# Designing an antibody Fv against RusA

The target is RusA from Alteromonas, a crossover junction endodeoxyribonuclease, the kind of enzyme that cuts four-way DNA junctions. The site is a helical face rich in charged residues, together with neighbouring strand and loop segments.

Target sequence: MIELELPYPPTVNHYYGQRPKGGRFIKPAGKAFRVEVKATAMERKACNYLTGLIHLEIDAFPPDNRKRDLDNINKALLDALEEAGVFKDDSQIVKLTSTKHAPIEGGKVSVRIIEANREVAA

Starting Fv: VH: QVQLVQSGAEVKKPGASVKVSCKAFGYKLEHSVIHWVRQAPGQGLEWVGWILLYDGDTNYAQKFQGRVTMTRDTSISTAYMELSRLRSDDTAVYYCARNRGGLGFRISMAYWGQGTMVTVSS VL: DIQMTQSPSSVSASVGDRVTIACRASQSVDELFNWYQQRPGKAPQLLIYAGDILHSGVPSRFSGSGSGTDFTLTINSLQPEDFATYYCQQILYGHYTFGGGTKLEIK

Heavy and light chain residues carry the prefixes H: and L:, target residues carry none, and numbering is sequential along each chain. All structures and binding effects here are computed predictions, not experimental findings.

At the start, the light chain lies along the helical face from P28 to M42. The heavy chain meets E36, E43 and R44, and reaches across to E5, P7, I104 and E105.

## 1. H:L103->R

With H:L103->R introduced, predicted affinity for the target rises. The CDR-H3 leucine only packs against E5, whereas arginine forms a salt bridge with it and packs against I104 and K108. Pairing the acid apparently outweighs both the nearby positive charge of K108 and a lost hydrogen bond from H:N59 to E43. This becomes the running best.

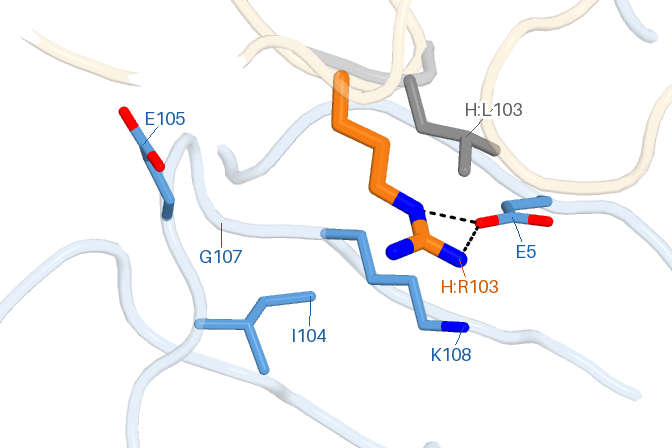
H:L103->R, with the old side chain in gray, the new one in orange, and target residues E5, I104, E105, G107 and K108 in blue. Dashes in these pictures mark polar contacts in a single prediction; the text goes by what most predictions agree on, which may be fewer bonds.

## 2. H:L52->R

The modelled affinity conferred by H:L52->R roughly equals that of the running best. This CDR-H2 leucine has no stable contact, and arginine brings a like charge near R44, seemingly at little cost. Elsewhere, H:H31 gains packing with E105 while L:I53 loses it with A32. The leucine stays.

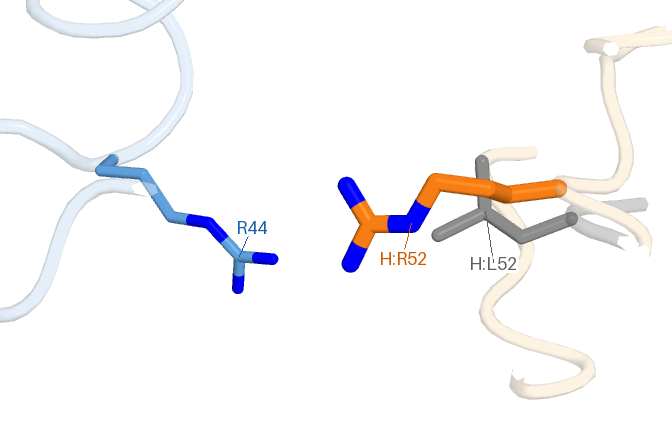
H:L52->R beside target R44.

## 3. H:R106->G

H:R106->G is a predicted regression from the running best. Although close to R44, this CDR-H3 arginine makes a salt bridge with E43 and a backbone hydrogen bond with E36; glycine keeps neither. H:F105 shifts from P7 and E36 to T40 and E43, and H:D55 pairs with R44, but the new arrangement apparently cannot make up the loss.

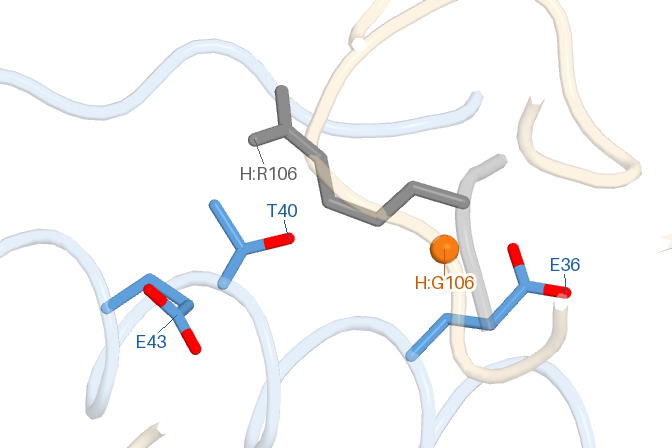
H:R106->G with target E36, T40 and E43.

## 4. H:L29->I

For H:L29->I, computed binding holds about steady. Neither side chain makes lasting contact with the target from this CDR-H1 position, so exchanging similar hydrophobic residues plausibly goes unnoticed at the interface. The mutation is not kept.

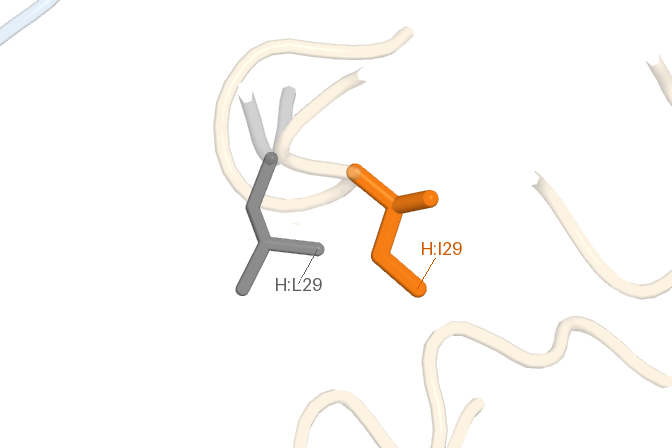
H:L29->I, with the old binder overlaid on the new pose and no target residue near enough to draw.

## 5. L:Y93->V

Engineered into the running best, L:Y93->V is predicted to loosen binding greatly. The CDR-L3 tyrosine rests against M42, which valine only grazes. Methionine packs well against aromatic rings, and a short, branched side chain probably cannot supply that surface.

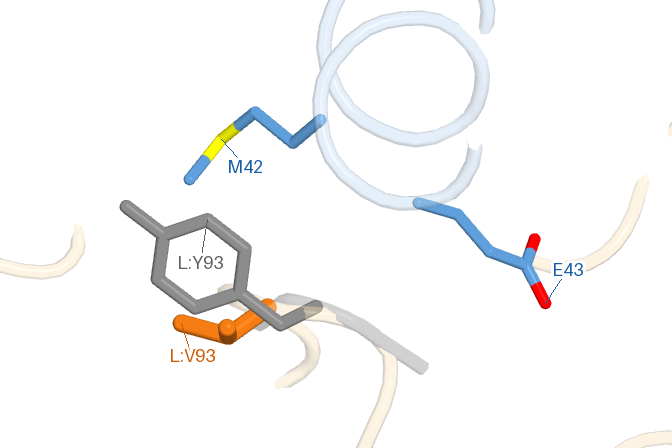
L:Y93->V with target M42 and E43.

## 6. H:F105->P

With H:F105->P in place, predicted affinity falls. Phenylalanine in CDR-H3 lies against P7 and E36, while proline loses P7 and hardly reaches E36. Lost packing is the likely cause, though proline also constrains the backbone. H:R106 is no longer close to the like charge of R44, but any relief seems insufficient.

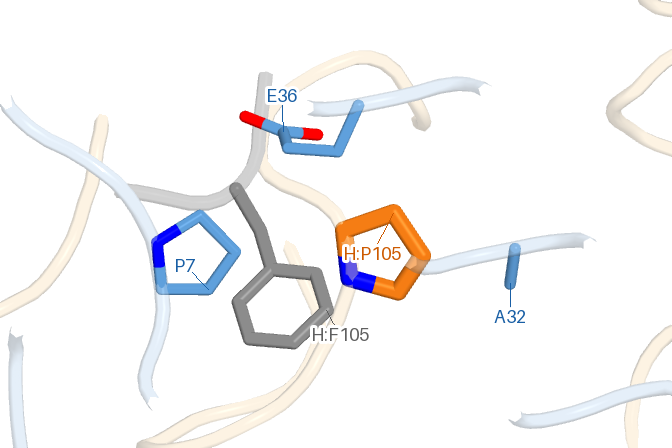
H:F105->P with target P7, A32 and E36.

## 7. H:R106->N

The expected affinity with H:R106->N trails that of the running best. Asparagine only brushes E36 and E43, giving up the backbone hydrogen bond and the salt bridge. Taken with glycine, this suggests that the position needs arginine's reach and charge, and that a short polar group is no substitute.

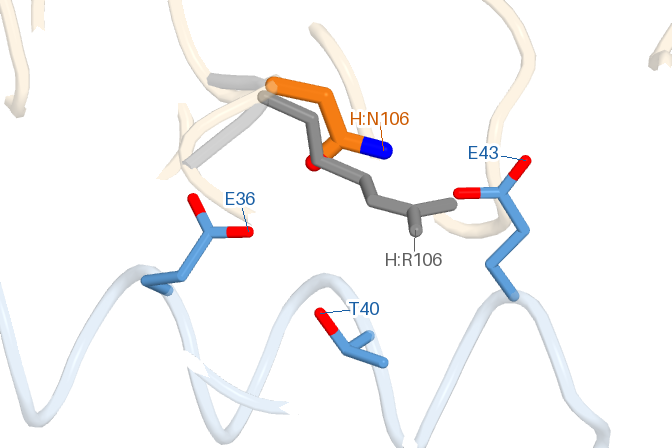
H:R106->N with target E36, T40 and E43.

## 8. H:R100->K

H:R100->K brings essentially no change in predicted binding. This CDR-H3 arginine is at the very edge of contact with A32 and E36, and lysine holds no stable contact. The charge is preserved and there seems little interaction to lose. Arginine is retained.

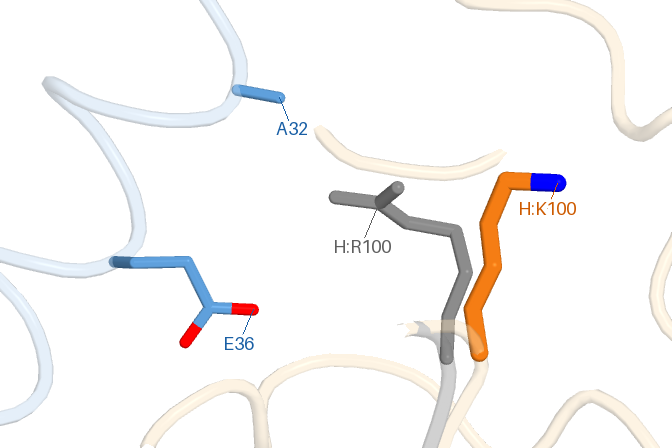
H:R100->K near target A32 and E36.

## 9. L:G94->K

With L:G94->K, modelled binding deteriorates sharply. Lysine at this CDR-L3 position forms no salt bridge with E43, merely skimming it as glycine does, and L:L32 gains packing against K38. The contacts do not explain the drop; perhaps the loop needs glycine's small size or backbone freedom.

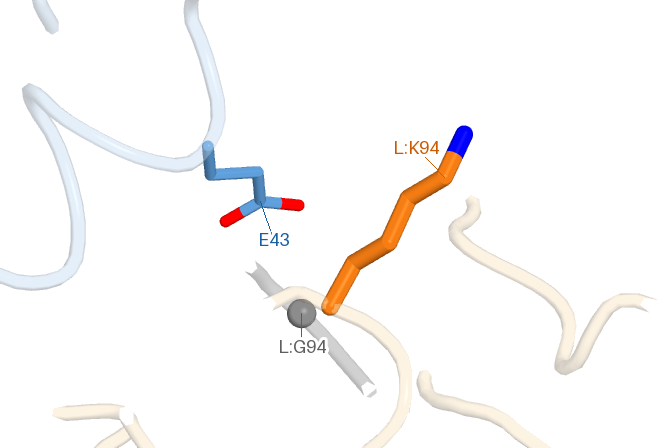
L:G94->K beside target E43.

## 10. L:Y93->S

Built into the running best, L:Y93->S weakens predicted binding. Like valine, serine leaves only a glancing contact with M42, again pointing to the value of tyrosine's packing. Why serine costs less than valine is not evident from the contacts.

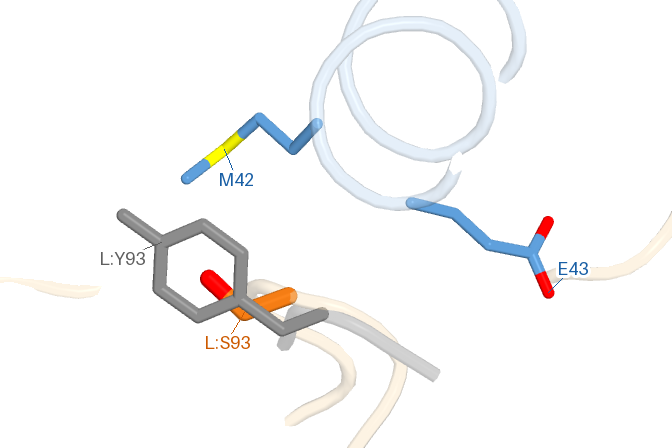
L:Y93->S with target M42 and E43.

## 11. H:F105->M

With H:F105->M introduced, computed affinity stays about level. Methionine preserves the packing against P7 and E36 that proline loses, so the requirement appears to be hydrophobic bulk and reach, with or without an aromatic ring. The running best keeps phenylalanine.

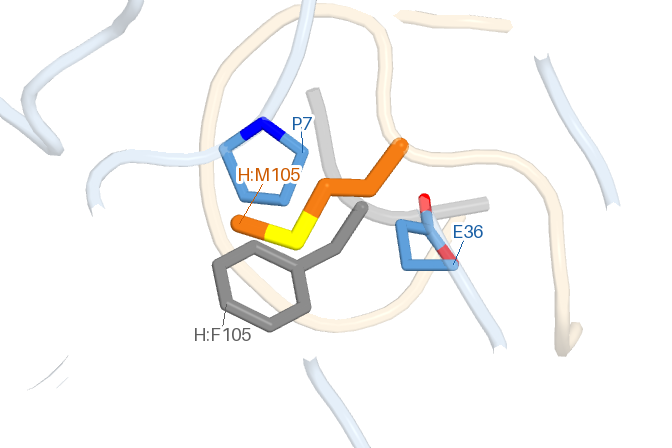
H:F105->M with target P7 and E36.

## 12. L:A50->V

The predicted affinity conferred by L:A50->V falls far short of the running best. This CDR-L2 alanine sits against V35 and makes a backbone hydrogen bond with K31. With valine the complex cannot be placed reliably, so there are no new contacts to interpret. Crowding at a tight spot is plausible, but remains a guess.

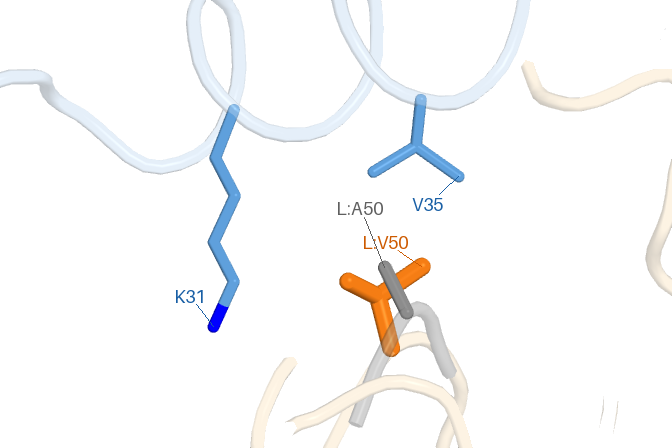
L:A50->V with target K31 and V35.

## 13. L:E31->D

L:E31->D is a predicted improvement on the running best. The CDR-L1 glutamate already forms a salt bridge with K31; aspartate keeps it and also packs against the lysine, as glutamate does in the starting design. L:L32 gains packing with K38, although trial 9 shows that this alone guarantees nothing. The shorter acid may let the loop sit more snugly. The mutation is carried forward alongside H:L103->R.

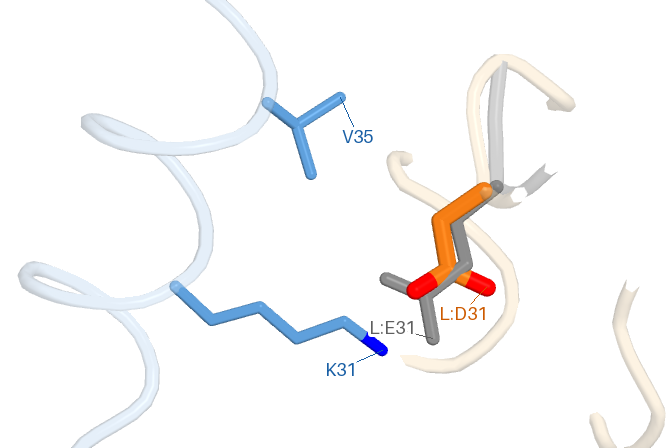
L:E31->D with target K31 and V35.

## 14. H:G102->Y

For H:G102->Y, computed binding declines against the new running best. The CDR-H3 glycine scarcely meets G106, whereas tyrosine packs against E105 and G106 and hydrogen bonds to E105. However, neighbouring H:R103 loses its salt bridge with E5, which is probably worth more than the added contacts.

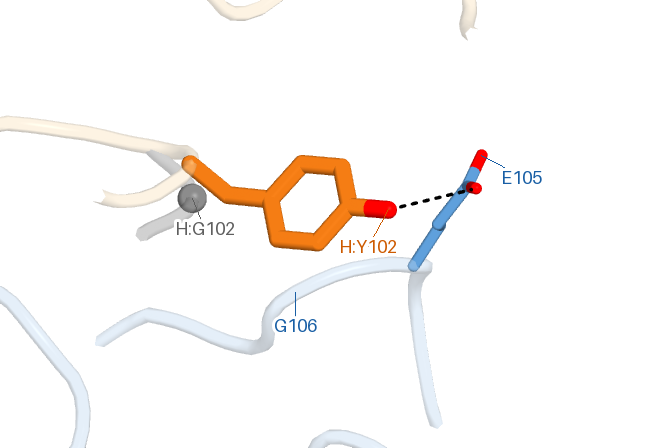
H:G102->Y with target E105 and G106.

## 15. H:S108->I

Placed in the running best, H:S108->I is expected to loosen binding. Neither residue contacts the target steadily, so the effect seems to travel through CDR-H3. H:G102 gains a backbone-to-backbone hydrogen bond with G106, H:H31 packs against I104, and H:N59 hydrogen bonds to E43. But H:R103 leaves K108 and loses its E5 salt bridge, the likeliest cost.

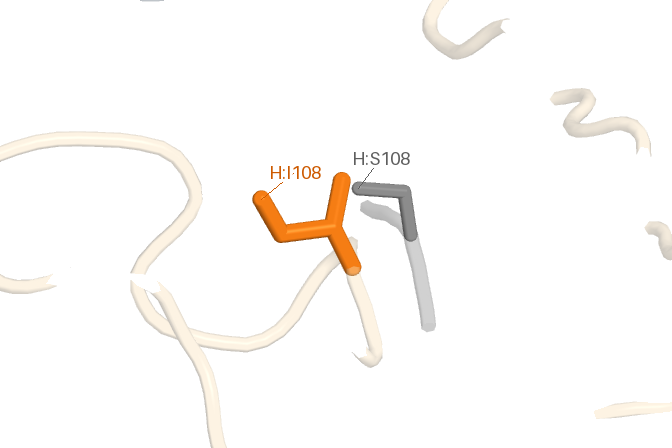
H:S108->I, with no target residue close enough to show.

## 16. H:G101->R

With H:G101->R introduced, predicted affinity falls steeply. This CDR-H3 position has no stable target contact before or after. H:W50 gains a hydrogen bond to E43, while H:R103 moves away from the charge of K108 and again loses its bridge to E5. Replacing glycine may reshape the loop, though the contacts alone do not explain so large a penalty.

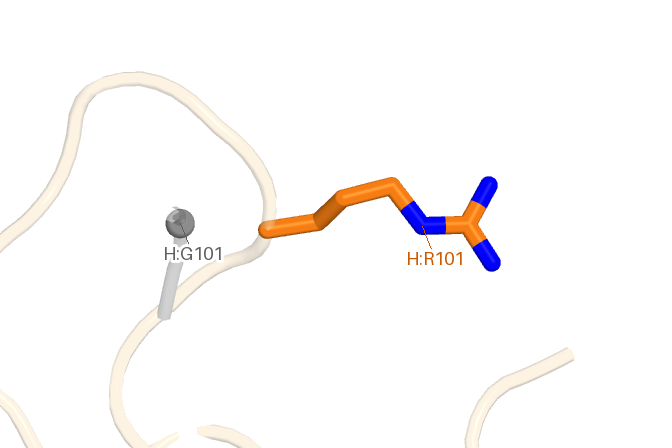
H:G101->R, with no target residue within drawing range.

## 17. H:K28->N

The modelled affinity with H:K28->N about matches the running best. The CDR-H1 lysine grazes E105 without forming a salt bridge, and asparagine makes no lasting contact, so the charge appears to contribute little. The mutation is not adopted.

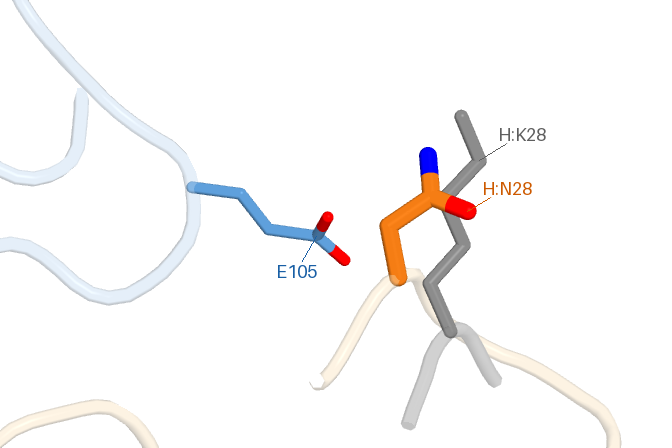
H:K28->N near target E105.

## The final design and what the target wants

The overall best design carries H:L103->R and L:E31->D. It is predicted to bind far better than the start, with moderate confidence in its modelled interface.

Final Fv: VH: QVQLVQSGAEVKKPGASVKVSCKAFGYKLEHSVIHWVRQAPGQGLEWVGWILLYDGDTNYAQKFQGRVTMTRDTSISTAYMELSRLRSDDTAVYYCARNRGGRGFRISMAYWGQGTMVTVSS VL: DIQMTQSPSSVSASVGDRVTIACRASQSVDDLFNWYQQRPGKAPQLLIYAGDILHSGVPSRFSGSGSGTDFTLTINSLQPEDFATYYCQQILYGHYTFGGGTKLEIK

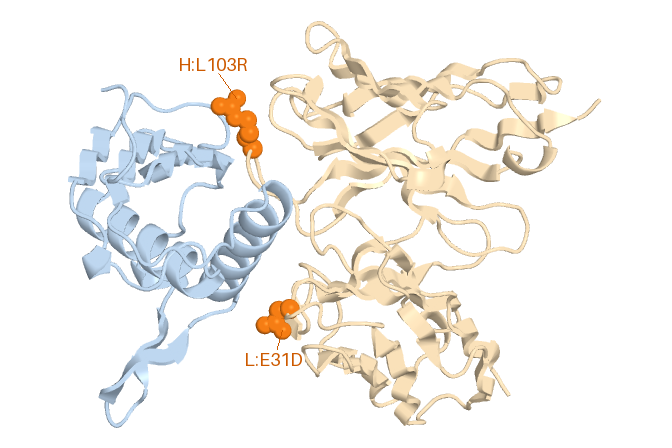
The whole final complex, with the target in pale blue, the binder in pale orange, and side chains that differ from the start as orange spheres.

The predictions favor a binder that answers the target's acids with long, basic CDR-H3 side chains: H:R103 for E5 and H:R106 for E43. On the light chain they favor a short acid, L:D31, against K31. Salt bridges from L:D52 to K31, L:D30 to K38 and H:D57 to R44 extend this charge matching, although no trial tests them.

For packing, they favor tyrosine at L:93 against M42, a large hydrophobic residue such as phenylalanine or methionine at H:105 against P7 and E36, and the small alanine at L:50 beside V35. The peripheral mutations tried at H:28, H:29, H:52 and H:100 make little predicted difference.

The predictions argue against shrinking L:Y93, H:F105 or H:R106, and against adding bulk at L:A50, L:G94, H:G101, H:G102 or H:S108. The substitutions at those last three positions each gain contacts yet lose the bridge from H:R103 to E5, so preserving that pairing appears to matter more than adding contacts around it.